The target is a phosphoesterase from Syntrophomonadaceae.

Target sequence: MKIAVTGDTHGQVDKILKAIKKQQVDVIIFTGDYVRDARFLEEKLQLPVFSVAGNCDARGEEQQERQIELAQKKFFVTHGHRLYVKRGLQSLYYRAQEVEAQVAIFGHTHTPFCQEVEGIWLINPGSPTYPRGLNPKETYVIINVENNRIFPMVLSLN

Starting nanobody, numbered sequentially like the target: EVQLQASGGGFVQPGGSLRLSCAASGATGYTYASGWFRQAPGKEREFVSAIMDLFFDFHYYADSVKGRFTISRDNSKNTVYLQMNSLRAEDTATYYCAWEFVDDSDDTYIYWGQGTQVTVSS

Predicted complex (target, then binder):
Amino acid sequence: MKIAVTGDTHGQVDKILKAIKKQQVDVIIFTGDYVRDARFLEEKLQLPVFSVAGNCDARGEEQQERQIELAQKKFFVTHGHRLYVKRGLQSLYYRAQEVEAQVAIFGHTHTPFCQEVEGIWLINPGSPTYPRGLNPKETYVIINVENNRIFPMVLSLN
Amino acid sequence: EVQLQASGGGFVQPGGSLRLSCAASGATGYTYASGWFRQAPGKEREFVSAIMDLFFDFHYYADSVKGRFTISRDNSKNTVYLQMNSLRAEDTATYYCAWEFVDDSDDTYIYWGQGTQVTVSS
């Protein structure tokens, strides 16, 4: 199974749409900001999109968190603003443990992150259009799940 | 207001070592990341290394320095270090530290030091 992860598009979707189309993925996970961008991707690509609401999304527009099973792996998905991910990943990590997830996916920081910590993958796709941080790059993530193993990769947009 | 003091540069022969320090003062809030960039004459500033302070310390290196440079930090001194080993002529540059802070309003700010010169020459 091949999963695309993106978010923090903030109304600019042309680059990420082209990039994901080339990857020929099975499903998209979208971390919020803006949920309407996730719906645009779903319409244009005709693929399942699992989205969560970000801090800039209207109340009730989408779920704040999701627990999703894909290829027999449990994914915890959140935008991350309610877990204070700009201050550290402790709350995200403990929340992922509490729900017994193998993967925790977050956004909000506009900075890519992809590390396995004590048996849990912590993954932020960054932003494909509005990157932030010390070394800003336009990014997204591809996750391959094969033979009961998880292979995430951070990709840059050209 | 935040001030970054970078130090530890100098002249060294190829194969030698230097240790850079960058101390931050006047910061309030949380450190999100700190790191090093370099700029050689006639070139653009490039990434060298960073630590993200996210409950767990995550270390990042440019491919050109992996295995030779080690980044570390001392939270009690609010200081980040770059240990540079097996130095080469192409490592000659002005080295700049940078810090990204998060304030109580969850806004982020990036500050840059003045730089310290590293010269690797026979």

All structures and binding effects described here are computed predictions, not experimental results.

What happens with histidine in place of the binder's Phe55, which rests on the target's Gln90, and tyrosine in place of Trp99, which grazes the target's Leu134? Predicted binding is essentially unchanged, and the start remains the running best. Both new rings keep the old contacts, so these modest interactions seem to tolerate different aromatics.

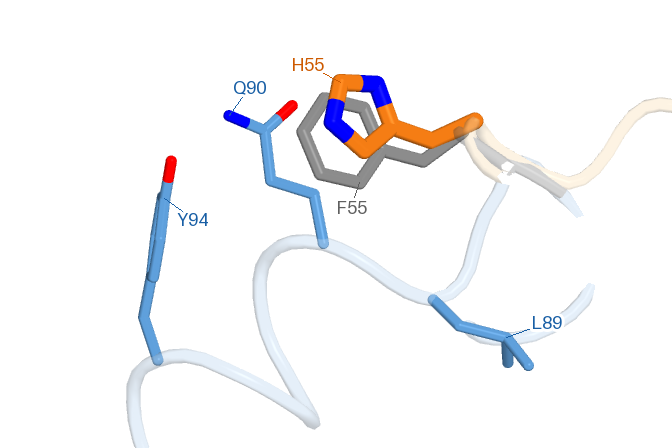
Histidine in place of Phe55 near the target's Leu89, Gln90 and Tyr94, with the old side chain gray, the new one orange and target residues blue. Only one of the repeated predictions is pictured each time, with dashes for its possible hydrogen bonds; the description keeps to bonds found in a majority of the models.

How does a candidate fare with serine in place of Phe58 and asparagine in place of Ile110? Phe58 covers the target's strand residues Phe113, Gln115 and Val117, while Ile110 meets its Gly133 and Leu134. The pair is predicted to weaken binding greatly. Ser58 only hydrogen-bonds to Gln115, Asn110 keeps just Leu134, and the binder's Leu54 loses its backbone hydrogen bond to the target's Leu89. Small polar groups probably cannot replace the lost nonpolar packing.

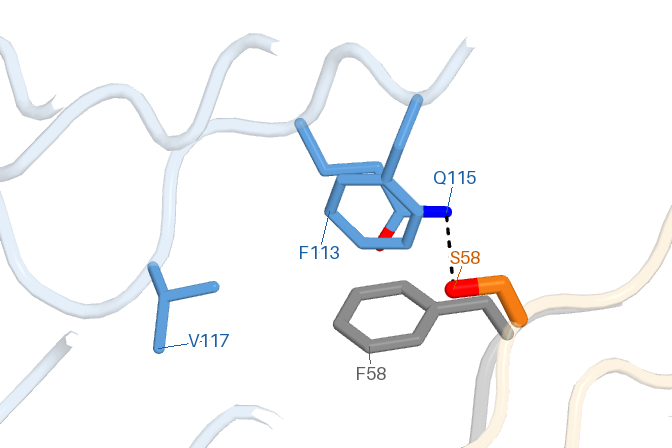
Serine in place of Phe58, beside the target's Phe113, Gln115 and Val117.

What about asparagine in place of Phe55, threonine in place of Phe58, tryptophan in place of Ala98 and tyrosine in place of Asp106? Both phenylalanines pack as described, Ala98 brushes Leu134, and Asp106 forms a salt bridge with the target's Arg87 and hydrogen bonds with its Lys86 and His108. This candidate is predicted to destabilize the complex severely. No reliable pose emerges, though losing aromatic packing and a charge pair together is a plausible cause.

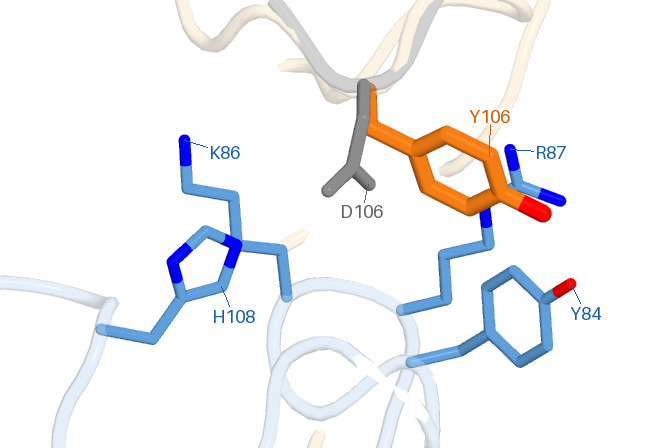
Tyrosine in place of Asp106, laid onto the earlier pose near the target's Tyr84, Lys86, Arg87 and His108.

What follows from methionine in place of Gly35, tyrosine in place of both Leu54 and Phe55, and tryptophan in place of Asp104? On the target, Gly35 skims Leu134, Leu54 lies against Gly88, Leu89 and Phe113, Phe55 meets Gln90, and the Asp104 backbone hydrogen-bonds to Arg87. Binding is predicted to weaken sharply. The binder's placement becomes uncertain, and since every swap adds bulk, crowding may be responsible.

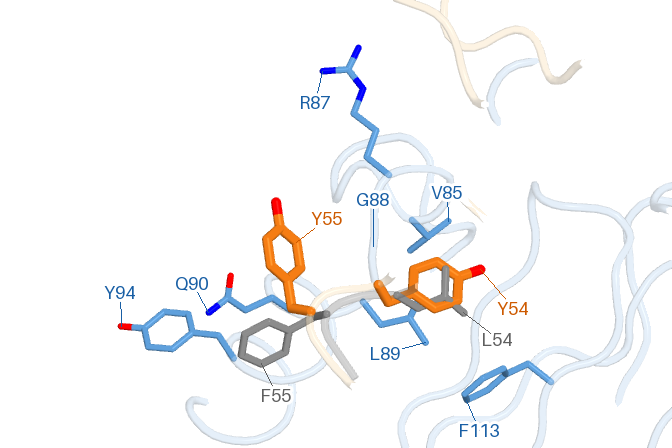
Tyrosines in place of Leu54 and Phe55, with the target's Val85, Arg87, Gly88, Leu89, Gln90, Tyr94 and Phe113.

How does CDR2 respond to serine in place of Met52, which touches the target's Phe113, and tyrosine in place of Phe56, which touches its Tyr93 and Val117? The swaps are predicted to stabilize the complex, and this becomes the running best. Ser52 has no lasting contact, while Tyr56 keeps Val117 and hydrogen-bonds to the target's Glu118. Phe55 now also reaches Leu89, Tyr93 and Val117. The new hydroxyl and the resettled loop may both contribute.

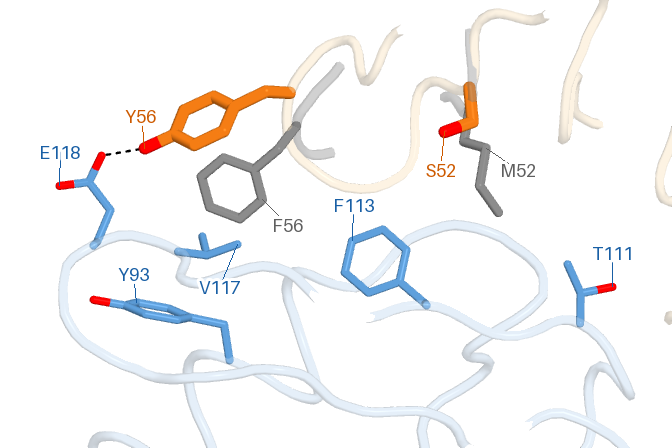
Tyrosine in place of Phe56 and serine in place of Met52, with the target's Tyr93, Thr111, Phe113, Val117 and Glu118.

What comes of isoleucine in place of Tyr30, which leans on the target's Arg87, and serine in place of Leu54, which holds Leu89 and Phe113? The prediction hardly moves, and the running best stands. Ile30 still meets Arg87, Ser54 hydrogen-bonds to that residue's backbone, and the binder's Asp53 bonds to the Leu89 backbone. These polar links may offset the packing lost by Leu54 and Phe55.

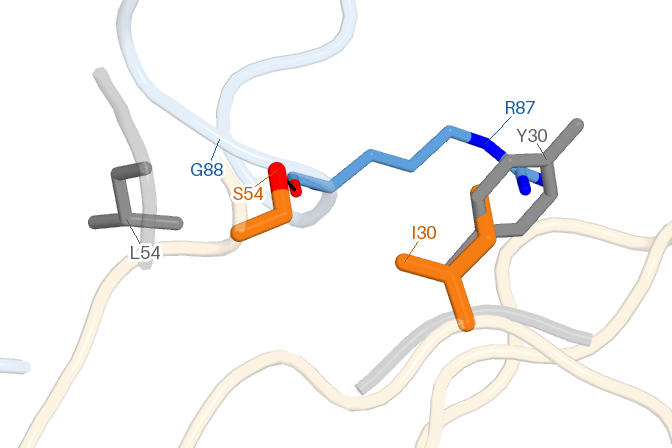
Serine in place of Leu54 and isoleucine in place of Tyr30 near the target's Arg87 and Gly88, with the old binder laid onto the new pose.

What if phenylalanine goes in place of Tyr30, arginine in place of Ser34, glutamine in place of Phe55 and leucine in place of Phe58? The outgoing residues touch, respectively, the target's Arg87, the edge of Leu134, the patch around Leu89 and Val117, and Phe113 with Gln115. Together the swaps are predicted to weaken binding markedly. Phe30, Arg34 and Leu58 keep similar contacts, but Gln55 retreats to Gln90, and the Leu54–Leu89 and Tyr56–Glu118 hydrogen bonds disappear. Uncovering the nonpolar patch probably contributes.

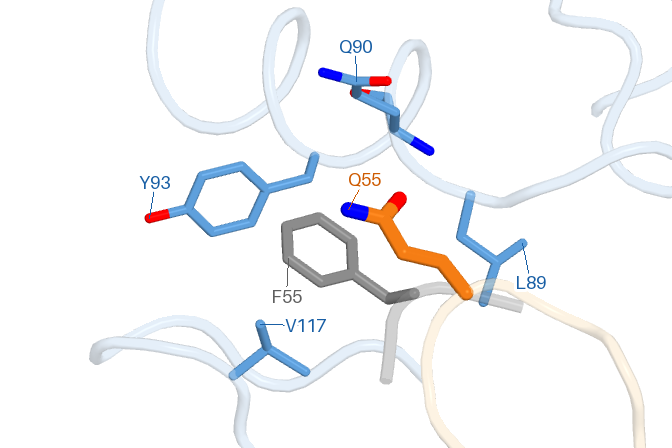
Glutamine in place of Phe55, beside the target's Leu89, Gln90, Tyr93 and Val117.

What is the effect of tyrosine in place of both Asp53, which has no steady target contact, and Asp104, whose backbone bonds to Arg87? This candidate is predicted to strengthen binding and takes over as the running best. Tyr53 makes no persistent contact either, and Tyr104 keeps the backbone bond. The binder's framework residue Phe37 regains the target's Asn135, but other contacts lapse, leaving the gain unexplained.

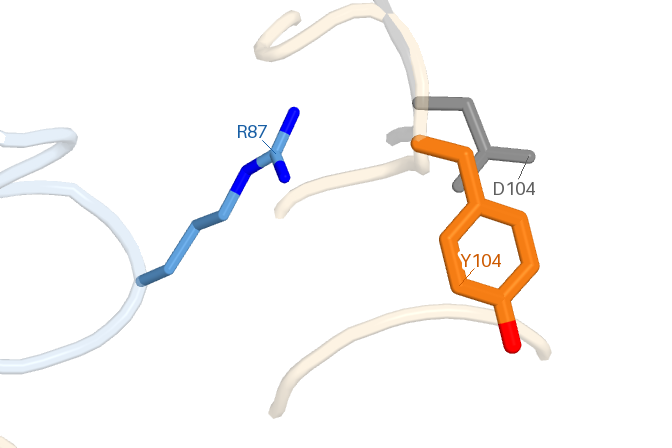
Tyrosine in place of Asp104, next to the target's Arg87.

Where do we land with lysine in place of Tyr30, on Arg87, and isoleucine in place of Val102, on the target's Lys86? The pair is predicted to destabilize the complex and is dropped. Lys30 hydrogen-bonds to the Arg87 backbone and Ile102 stays on Lys86. However, the binder's Tyr32 leaves the target's Thr109 and Ile110 leaves Gly133, losses that may outweigh the new bond.

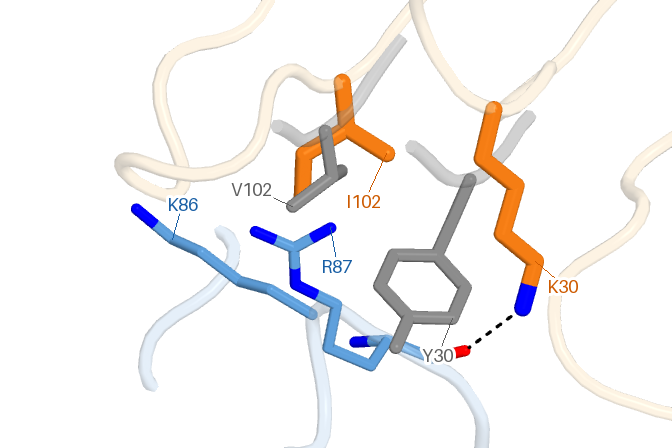
Isoleucine in place of Val102 and lysine in place of Tyr30, with the target's Lys86 and Arg87.

And lysine in place of Tyr30 together with aspartate in place of Tyr104, both at Arg87? Binding is predicted to weaken. Lys30 makes the same backbone bond, but Asp104 hardly reaches Arg87, Val102 loses its packing on Lys86, and Asp106 loses its hydrogen bond there. A looser CDR3 grip is a likely contributor.

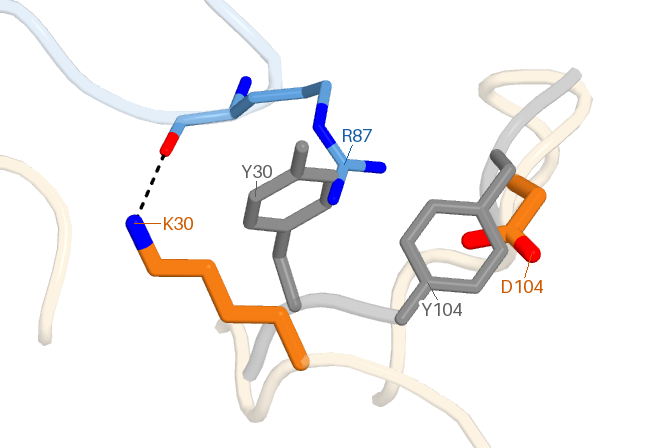
Lysine in place of Tyr30 and aspartate in place of Tyr104, around the target's Arg87.

What happens with alanine in place of Leu54, at Leu89 and Phe113, and aspartate in place of Glu100, on Leu134? The shorter side chains are predicted to destabilize the complex. Both keep their partners, though Tyr32 slips off Thr109 and Asp106 stops packing on Lys86. Serine was tolerated at 54 in another combination, so size alone is an unconvincing explanation.

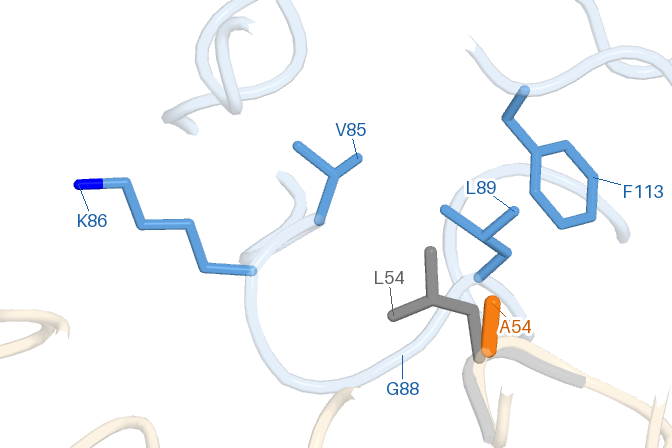
Alanine in place of Leu54, with the target's Val85, Lys86, Gly88, Leu89 and Phe113.

How about leucine in place of Phe55, proline in place of Tyr56, serine in place of Phe58 and leucine in place of Ile110? The original rings span the target from Leu89 to Glu118, and Ile110 sits on Gly133 and Leu134. The changes are predicted to weaken binding drastically. Both leucines make only glancing contact, Pro56 packs on Gln115 and Val117 without bonding to Glu118, and Ser58 retains only Gln115. The Leu54 backbone bond and Asp106 salt bridge also vanish, suggesting that the disruption spreads beyond CDR2.

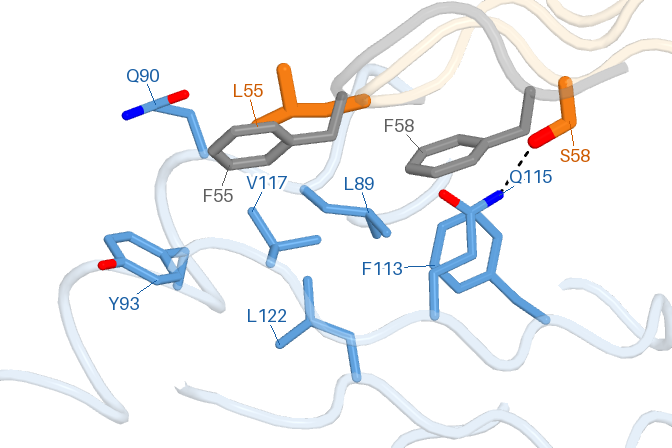
Leucine in place of Phe55 and serine in place of Phe58, with the target's Leu89, Gln90, Tyr93, Phe113, Gln115, Val117 and Leu122.

What does CDR1 make of glutamine in place of Tyr30, on Arg87, and methionine in place of Gly35, near Leu134? This candidate is predicted to destabilize the complex greatly. It has no dependable pose, like the earlier candidate with Met35. That hints at limited room around the glycine, although neither candidate isolates the swap.

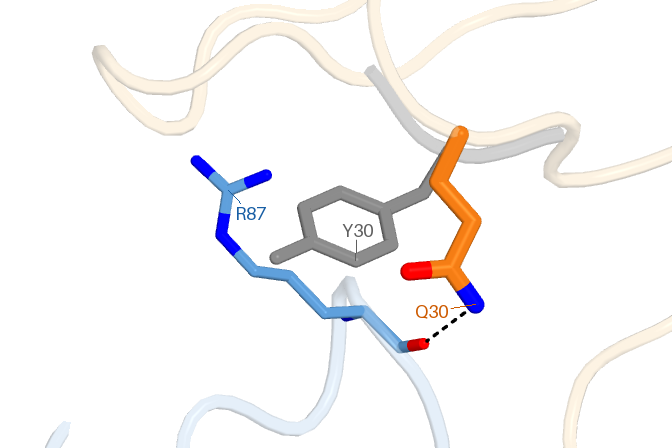
Glutamine in place of Tyr30, near the target's Arg87.

What results from leucine in place of Ala33, on Leu134, and phenylalanine in place of Leu54, on Leu89 and Phe113? Binding is predicted to weaken substantially. Both newcomers keep those neighbors, but the backbone hydrogen bond from 54 to Leu89 breaks, and Phe55 leaves Leu89 too. The added bulk may push the backbones apart.

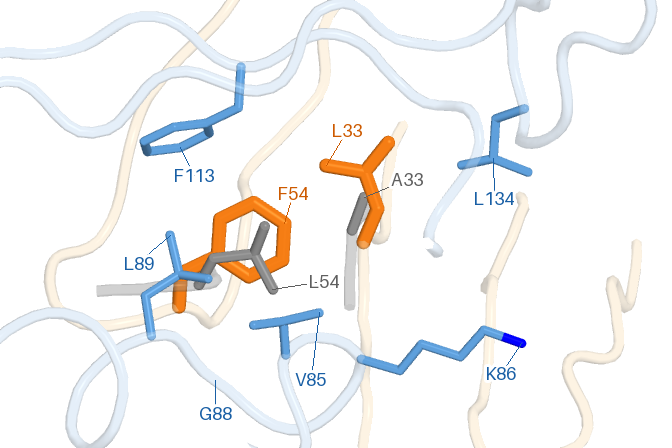
Phenylalanine in place of Leu54 and leucine in place of Ala33, with the target's Val85, Lys86, Gly88, Leu89, Phe113 and Leu134.

What about lysine in place of Tyr30, leucine in place of Tyr32, isoleucine in place of Phe55 and isoleucine in place of Val102? On the target, Tyr30 touches Arg87, Tyr32 touches Lys86 and Thr109, Phe55 covers Leu89, Gln90, Tyr93 and Val117, and Val102 meets Lys86. The combination is predicted to stabilize the complex and becomes the running best. Lys30 bonds to the Arg87 backbone, Leu32 packs on Arg87, and Ile102 spans Lys86 and Arg87. Ile55 settles among the target's nonpolar Leu89, Val117 and Leu122. Because Lys30 with Ile102 fared worse earlier, Leu32, Ile55 or both make the difference, perhaps through a closer fit.

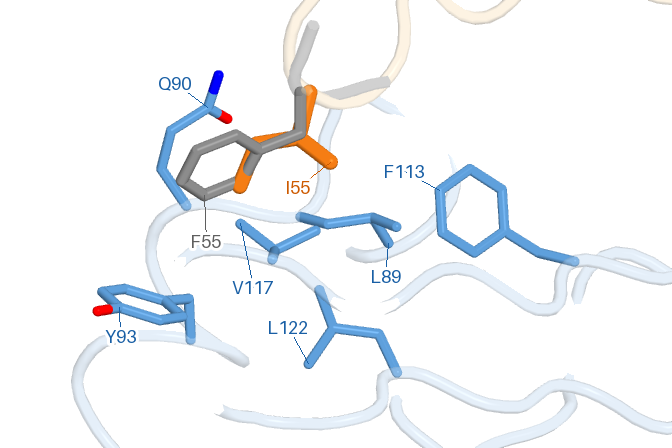
Isoleucine in place of Phe55, with the target's Leu89, Gln90, Tyr93, Phe113, Val117 and Leu122.

What follows from glycine in place of Ser34, at the edge of Leu134, and proline in place of Ile102, across Lys86 and Arg87? These swaps are predicted to weaken binding steeply. Gly34 remains marginal, Pro102 only grazes its partners, Ile55 loses Leu122, and the binder's Tyr60 loses a hydrogen bond to Gln115. Proline probably covers those long side chains poorly, and either swap could alter the backbone.

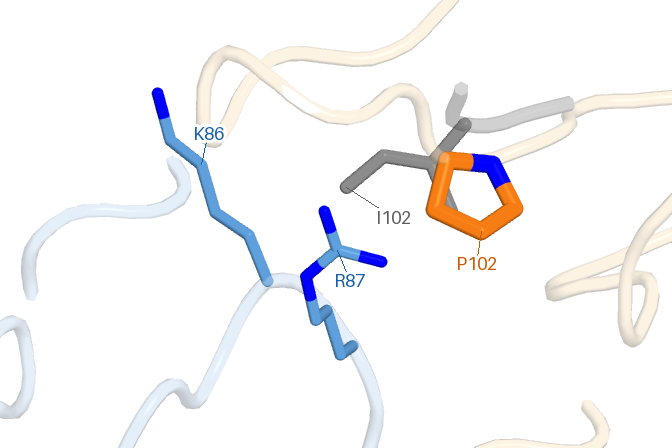
Proline in place of Ile102, beside the target's Lys86 and Arg87.

The overall best carries Lys30, Leu32, Ser52, Tyr53, Ile55, Tyr56, Ile102 and Tyr104, and is predicted, with a confidently modelled interface, to bind far more strongly than the start.

Final sequence: EVQLQASGGGFVQPGGSLRLSCAASGATGKTLASGWFRQAPGKEREFVSAISYLIYDFHYYADSVKGRFTISRDNSKNTVYLQMNSLRAEDTATYYCAWEFIDYSDDTYIYWGQGTQVTVSS

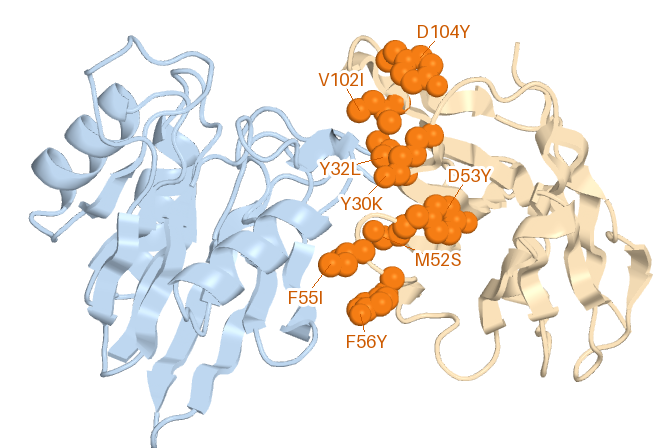
The final complex, with the target pale blue, the binder pale orange and side chains that differ from the start as orange spheres.

So what does this target want? The predictions favor a nonpolar side chain at binder position 55 against the target's Leu89, Val117 and Leu122, tyrosine at 56 to reach Glu118, and phenylalanine at 58 over Phe113, Gln115 and Val117, with Leu54 bonded backbone to backbone with Leu89. At the target's Lys86 and Arg87, they favor aliphatic packing from 32 and 102, backbone hydrogen bonding, and a salt bridge from Asp106. The binder's Ala33, Phe37, Phe47, Glu100 and Ile110 cover the target's loop at Leu134 and Asn135.

The predictions disfavor candidates with smaller residues at 58, aromatics at 54, methionine at 35 or proline at 56 or 102. Each of these came with other swaps, so the warnings apply most firmly to the combinations tried.